# Designing a nanobody against UPF0235 protein ENF58_00035

A tryptophan sits in a loop of UPF0235 protein ENF58_00035, from Candidatus Altarchaeota, just before a helix bearing arginines and an aspartate. This is the site our nanobody faces. All structures and binding effects here are model predictions, and experiments might show otherwise.

Target sequence (possibly one domain of the protein): MLECIREGKKGVLVDIRVIPNSKKEGLGYDKFGKRLKLRISSPATDGRANKQLIRIFSDLFGNCEIILGKFSRKKTILVRNWDIEHISRILGDRLDLGDDLDDIY

Starting nanobody: QVQLVESGGGLVQPRGSLRLSCAASGFTFGSYYMSWYRQAPGKEREMVSTISNNGDLTNYSDSVKGRFTISRDNAKNTVYLHMNSLKPEDTAVYYCNAITPRPTPWGQGTQVTVSS

Predicted starting complex, target first:
Amino acid sequence: MLECIREGKKGVLVDIRVIPNSKKEGLGYDKFGKRLKLRISSPATDGRANKQLIRIFSDLFGNCEIILGKFSRKKTILVRNWDIEHISRILGDRLDLGDDLDDIY
Amino acid sequence: QVQLVESGGGLVQPRGSLRLSCAASGFTFGSYYMSWYRQAPGKEREMVSTISNNGDLTNYSDSVKGRFTISRDNAKNTVYLHMNSLKPEDTAVYYCNAITPRPTPWGQGTQVTVSS
Repeated sequence: MLECIREGKKGVLVDIRVIPNSKKEGLGYDKFGKRLKLRISSPATDGRANKQLIRIFSDLFGNCEIILGKFSRKKTILVRNWDIEHISRILGDRLDLGDDLDDIY
Repeated sequence: QVQLVESGGGLVQPRGSLRLSCAASGFTFGSYYMSWYRQAPGKEREMVSTISNNGDLTNYSDSVKGRFTISRDNAKNTVYLHMNSLKPEDTAVYYCNAITPRPTPWGQGTQVTVSS
């Protein structure tokens, strides 16, 4: 099970590091930081980055919300109504695990 | 080329039922989770249900739990959404998509309209 996910009181918590101003958007895994890496093209200084992040993860996990790090590159989202086994399986299917480093699509 | 074709939508009265189908091609269908999404006018797309690659795990949004059932037939490369006890709030375009290493394109969707 990836170390970026854990049980919380109100659902599953997912730890993310945002990489803004990227030429190519994508989802990868930061093995040493133990966070999902989300590459986005927008700057980190406006709410569009948070909106894009929520759109991406809502398509993967269903409705979710940022609970920590709203103004930080290191964020935590809460996923309600989905168990941790389900989320772990979705991440395994979506990430390019053939390269354990910062994969781009 | 990945293709997802949704069908089975239509106009239905409240408390009615519909069965949606999604025919998939261009990828190894049985290897991946499949999900249903819906988008009502002026709203963001939301996931309504997901099913694991072999069908042993399912999940539903709170708004559809107990009313909708997702299923799949890997021999036919098809995922289904059986919708019961339909409400006007279920009116939307419904889309399927796969959870794959690279995002799959969205299909045209199928319109579900529940009269009020």

Numbering is sequential along each chain, not by an antibody scheme. Each step mutates the nanobody and is compared with the best design so far.

## Step 1: I99P

What does proline do at position 99 in CDR3?

Prediction: I99P is expected to reduce affinity. The isoleucine grazes target D59, L60, I90 and D93, whereas the variant has no reliable pose. Proline may constrain the loop unfavorably. I99 stays.

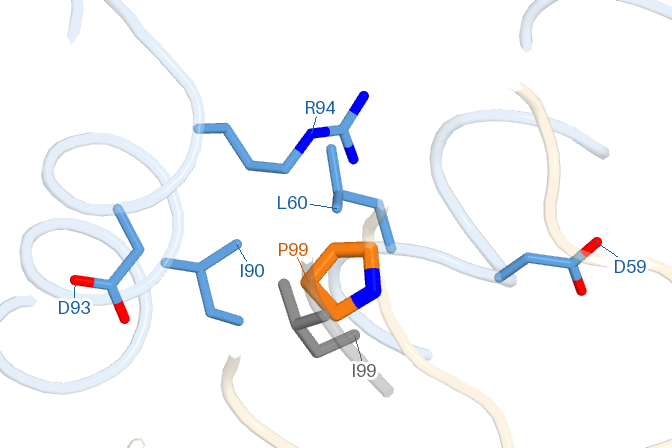
I99P near target D59, L60, I90, D93 and R94, with the old side chain gray, the new one orange and target residues blue. Each close-up shows one of several predicted models, with close polar atoms joined by dashes; some don't hold up in repeat predictions, and the text doesn't count them.

## Step 2: T100G

Does CDR3 position 100 need its side chain?

Prediction: T100G should leave affinity about the same. Threonine only brushes target D93 and R94. Glycine makes a backbone hydrogen bond to R94, but nanobody P103 loses its packing there, perhaps an even trade. T100 stays.

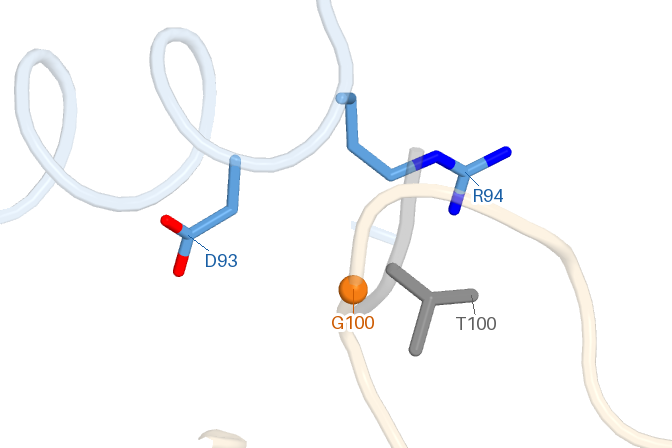
T100G with target D93 and R94.

## Step 3: R102G

What happens when CDR3 loses an arginine?

Prediction: Little change in affinity is expected from R102G. The arginine scarcely reaches target Y105, so it probably contributes little. Glycine grazes target R94, while nanobody P103 stops packing against that residue. The mutation is not kept.

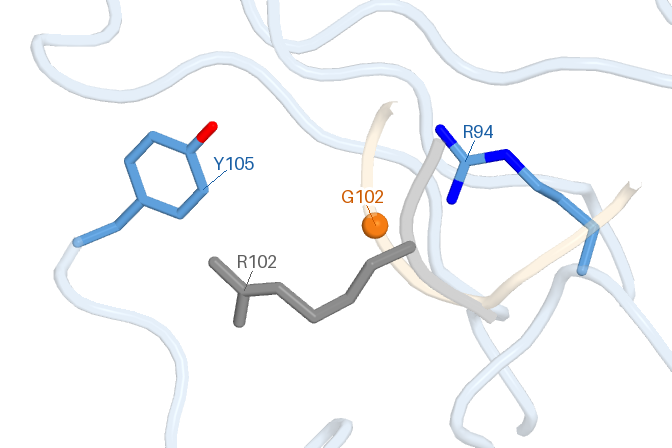
R102G with target R94 and Y105.

## Step 4: Y33R and P103I

How do arginine in CDR1 and isoleucine in CDR3 fare together?

Prediction: The pair is expected to reduce affinity sharply. Y33 rests against target R89 and I90, and P103 against target R94 and Y105; the variant cannot be placed confidently. Arginine beside R89 could be repelled, but the two effects cannot be separated. Both are discarded.

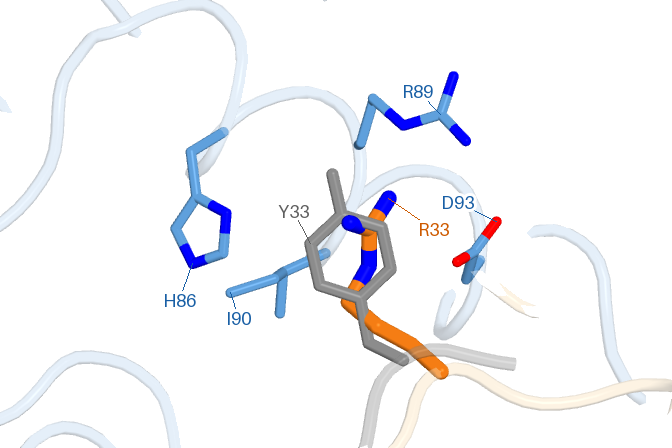
Y33R with target H86, R89, I90 and D93.

## Step 5: N53D

What does a negative charge do at CDR2 position 53?

Prediction: N53D is expected to enhance affinity. Asparagine's hydrogen bond to target R89 becomes a salt bridge. Aspartate is similar in size, so the added attraction plausibly explains the gain, even as nanobody P103 loses its packing on target R94. This becomes the best design so far.

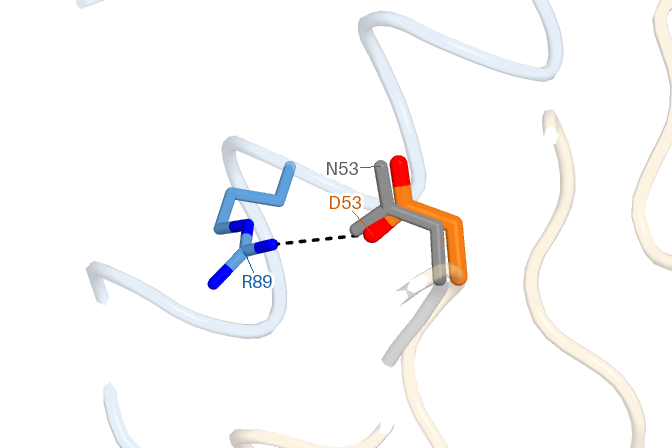
N53D with target R89.

## Step 6: P101M

Can methionine replace the proline at CDR3 position 101?

Prediction: P101M is expected to reduce affinity greatly. Proline lies against target D93 and D96, and no dependable pose emerges with methionine. A long nonpolar chain may suit these acidic neighbors poorly. P101 stays.

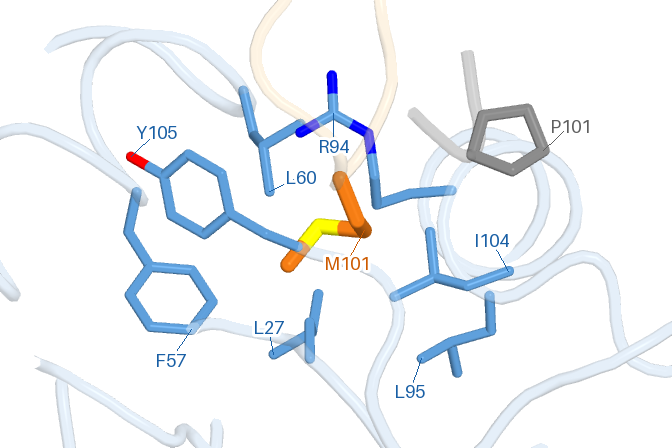
P101M, laid onto the earlier design's pose, with target L27, F57, L60, R94, L95, I104 and Y105.

## Step 7: T100A

How does alanine fare at position 100?

Prediction: Reduced affinity is expected with T100A. In the best design so far, the backbone of T100 hydrogen-bonds to target R94; alanine keeps only a faint contact. Whether that accounts for the drop is uncertain, and the mutation is set aside.

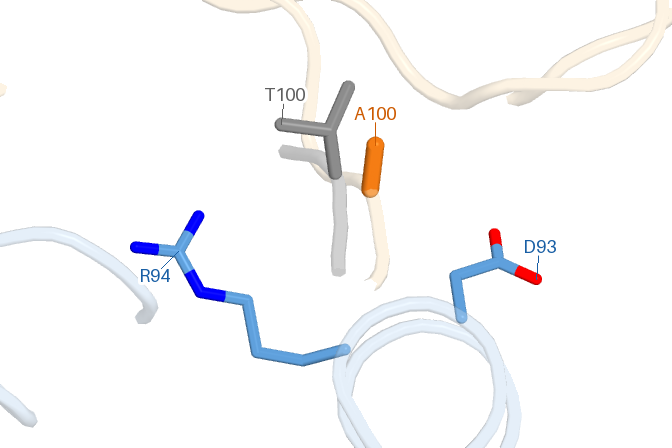
T100A with target D93 and R94.

## Step 8: T100L

What about leucine at the same position?

Prediction: T100L is expected to leave affinity essentially unchanged. It too loses the backbone bond, merely brushing target D93 and R94. However, nanobody Y32 now packs against D93 and P103 against R94, which may compensate. T100 is retained.

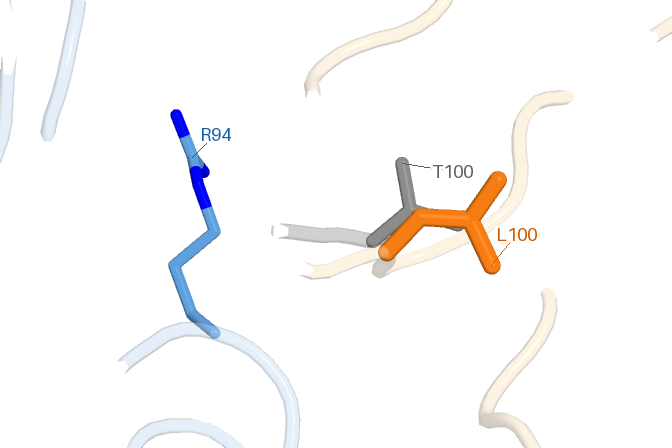
T100L with target R94.

## Step 9: N59W

What does a large aromatic ring do at CDR2 position 59?

Prediction: N59W is expected to reduce affinity. Asparagine hydrogen-bonds to the backbone of target N81 and lies against W82; tryptophan packs on both without that bond. Target R89 also loses its hydrogen bond to nanobody Y33 and salt bridge to D56, suggesting that the bulk disturbs neighboring contacts. N59 stays.

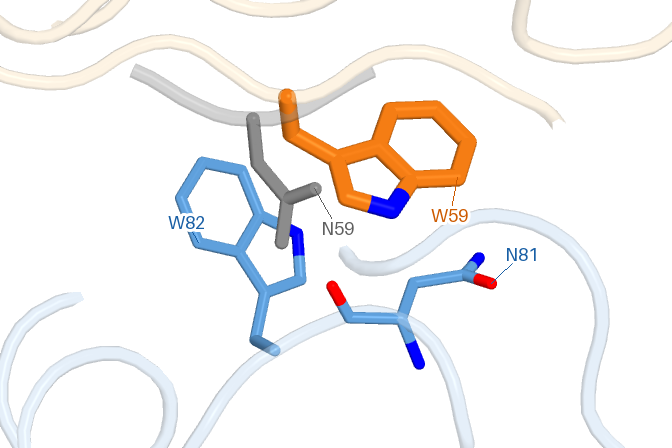
N59W with target N81 and W82.

## Step 10: Y33R and S52T

How does arginine at 33 combine with threonine in CDR2?

Prediction: A large reduction in affinity is expected. Y33 packs against target H86, R89 and I90 and hydrogen-bonds to R89, which S52 only grazes. The variant has no trustworthy pose. Y33R, shared with step 4, is the likelier cause, though it is never tested alone. Neither is kept.

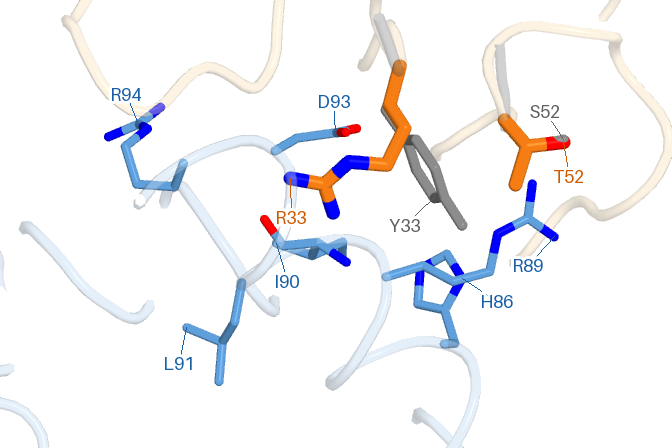
Y33R and S52T, laid onto the earlier design's pose, with target H86, R89, I90, L91, D93 and R94.

## Step 11: Y33L

Can leucine stand in for this tyrosine?

Prediction: Y33L is expected to reduce affinity. Leucine packs against target D93, giving up the contacts with H86, R89 and I90. Tyrosine's broad ring and hydrogen-bonding hydroxyl appear to fit this helix better, and Y33 stays.

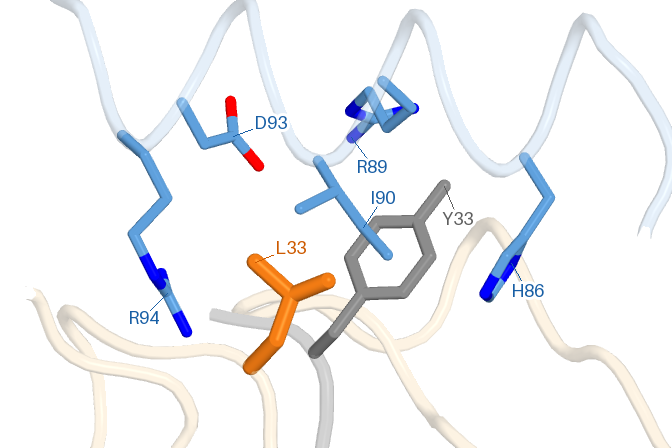
Y33L with target H86, R89, I90, D93 and R94.

## Step 12: T100R and P101K

What do two positive charges do in CDR3?

Prediction: Together they are expected to enhance affinity. R100 loses threonine's backbone bond to target R94 and grazes L95. K101 trades proline's packing on target D93 and D96 for a salt bridge to D102 and a hydrogen bond to the L27 backbone. Nanobody Y33 and D53 gain packing on R94, with D53 also forming a salt bridge there.

Positive charge may complement this acidic stretch, but neither mutation can be credited alone. Both carry forward.

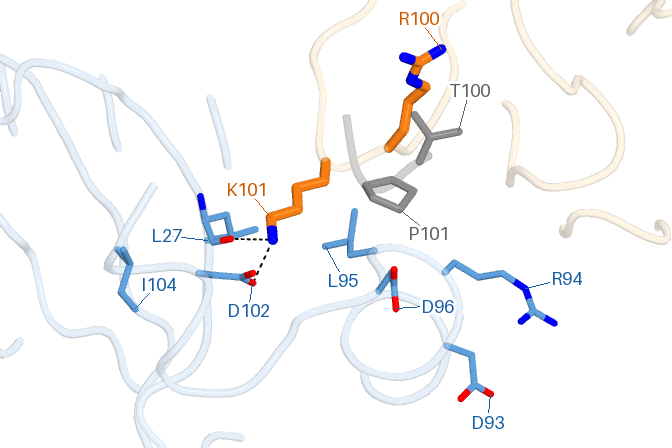
T100R and P101K with target L27, D93, R94, L95, D96, D102 and I104.

## Step 13: D53N and K101T

What if positions 53 and 101 both become neutral?

Prediction: This pair is expected to reduce affinity steeply. It removes the charges that pair D53 with target R94 and K101 with target D102, and the resulting pose is unreliable. Either loss, or both, could be responsible. D53 and K101 stay.

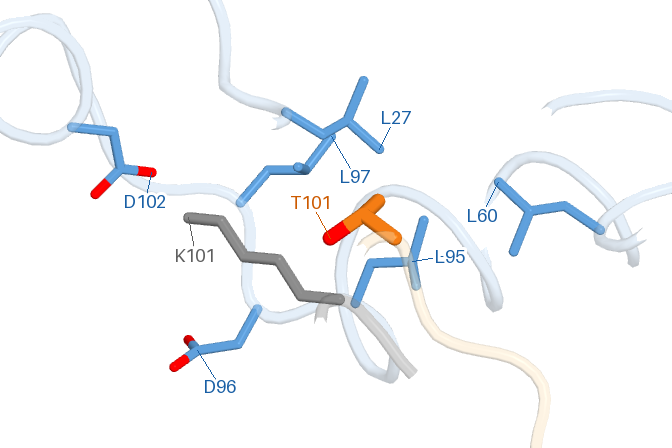
K101T, laid onto the earlier design's pose, with target L27, L60, L95, D96, L97 and D102.

## Step 14: N59V

How does a small nonpolar residue fare at 59?

Prediction: Affinity is expected to hold steady with N59V. Valine packs against target N81 and W82 without asparagine's hydrogen bond, so that bond seems dispensable. The pose shifts: nanobody Y33 gains target W82 and H86 but leaves R94, and M47 and D53 lose some packing. N59 is kept.

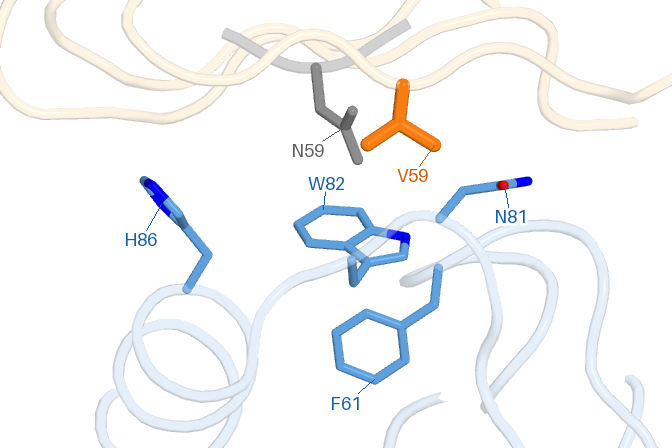
N59V with target F61, N81, W82 and H86.

## Step 15: L57Q

What does glutamine do at CDR2 position 57?

Prediction: L57Q is expected to reduce affinity. Leucine packs against target H86 and R89, glutamine against H86 alone. In the shifted pose, nanobody Y33 loses its hydrogen bond to R89, and new contacts from Y33 and K101 apparently do not compensate. A flexible amide may offer too little packing surface. L57 stays.

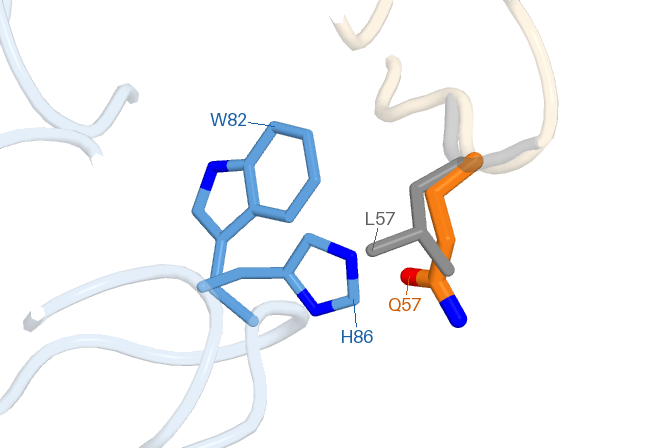
L57Q, with the old nanobody laid onto the new pose, near target W82 and H86.

## Step 16: S52V and I99V

How do valines in CDR2 and CDR3 fare together?

Prediction: The combination is expected to reduce affinity. Position 52 still just brushes target R89, while position 99 moves its packing from target L60 to I90. Nanobody D56 and L57 lose contacts with R89, and D53 loses packing on R94. These losses may explain the drop, but cannot be assigned to either valine. Both are dropped.

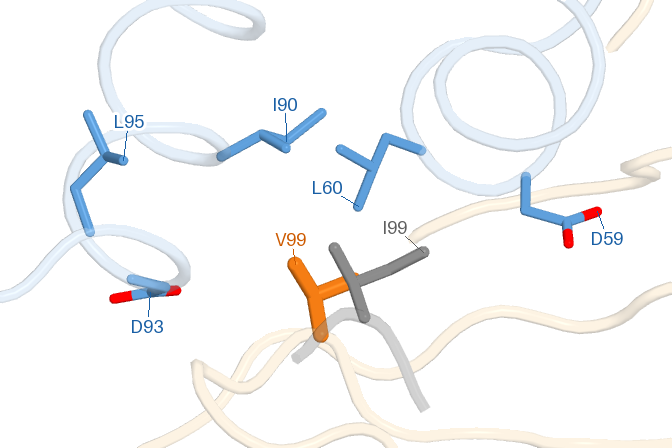
I99V with target D59, L60, I90, D93 and L95.

## Step 17: L57Y

What does tyrosine do at position 57?

Prediction: L57Y is expected to enhance affinity. Where leucine meets target H86 and R89, tyrosine packs against W82, D83 and H86 and hydrogen-bonds to the D83 backbone. The pose shifts, adding hydrogen bonds from nanobody Y33 to H86 and from the R100 backbone to R94, while Y33, M47 and D53 lose some packing. A ring with a polar tip seems well suited to this loop. The mutation is kept.

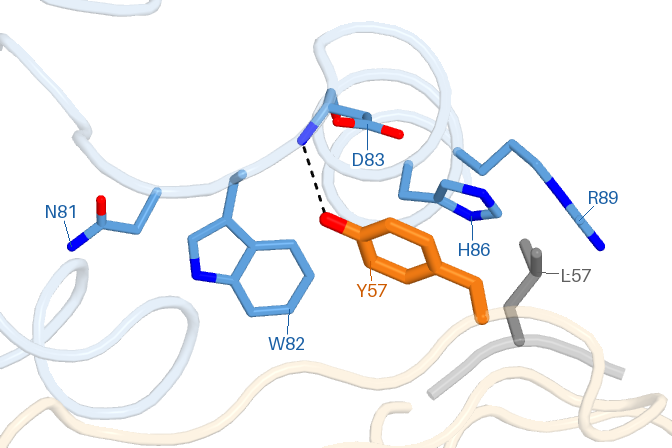
L57Y with target N81, W82, D83, H86 and R89.

## What this target wants from a binder

The best design overall carries N53D, L57Y, T100R and P101K. It has a confidently modelled interface and is expected to bind far more strongly than the starting nanobody.

Final nanobody: QVQLVESGGGLVQPRGSLRLSCAASGFTFGSYYMSWYRQAPGKEREMVSTISDNGDYTNYSDSVKGRFTISRDNAKNTVYLHMNSLKPEDTAVYYCNAIRKRPTPWGQGTQVTVSS

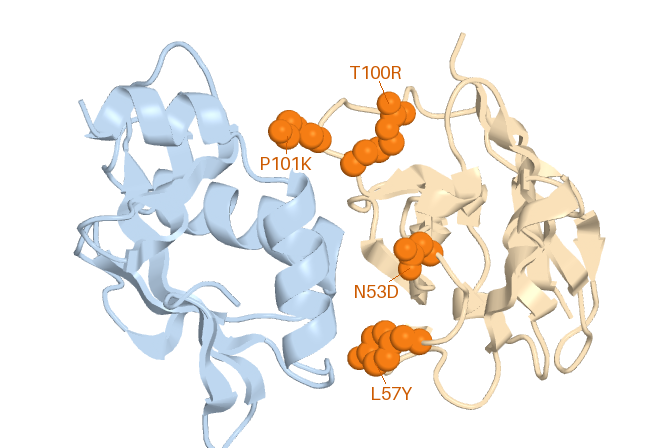
The final complex, with the target pale blue, the nanobody pale orange and side chains that differ from the start as orange spheres.

The predictions favor two tyrosines on the nanobody: Y33 against target H86, R89 and I90, and Y57 against W82, D83 and H86. Both combine packing with hydrogen bonding. They also favor an acidic residue at 53, which pairs with target R89 in the final model.

In CDR3, I99 packs against target I90 and R94. The basic pair R100 and K101 is favored as a unit, although K101's salt bridge is not among the final contacts.

Around this core, nanobody Y37 meets target D59, M47 meets F61 and G62, T50 meets W82, and D62 hydrogen-bonds to N81; these positions are untested. Position 59, beside target N81 and W82, accepts a compact side chain, either asparagine or valine.

The predictions argue against replacing Y33, neutralizing 53 and 101 together, or placing glutamine at 57, tryptophan at 59, proline at 99, alanine at 100, methionine at 101, or valines at both 52 and 99.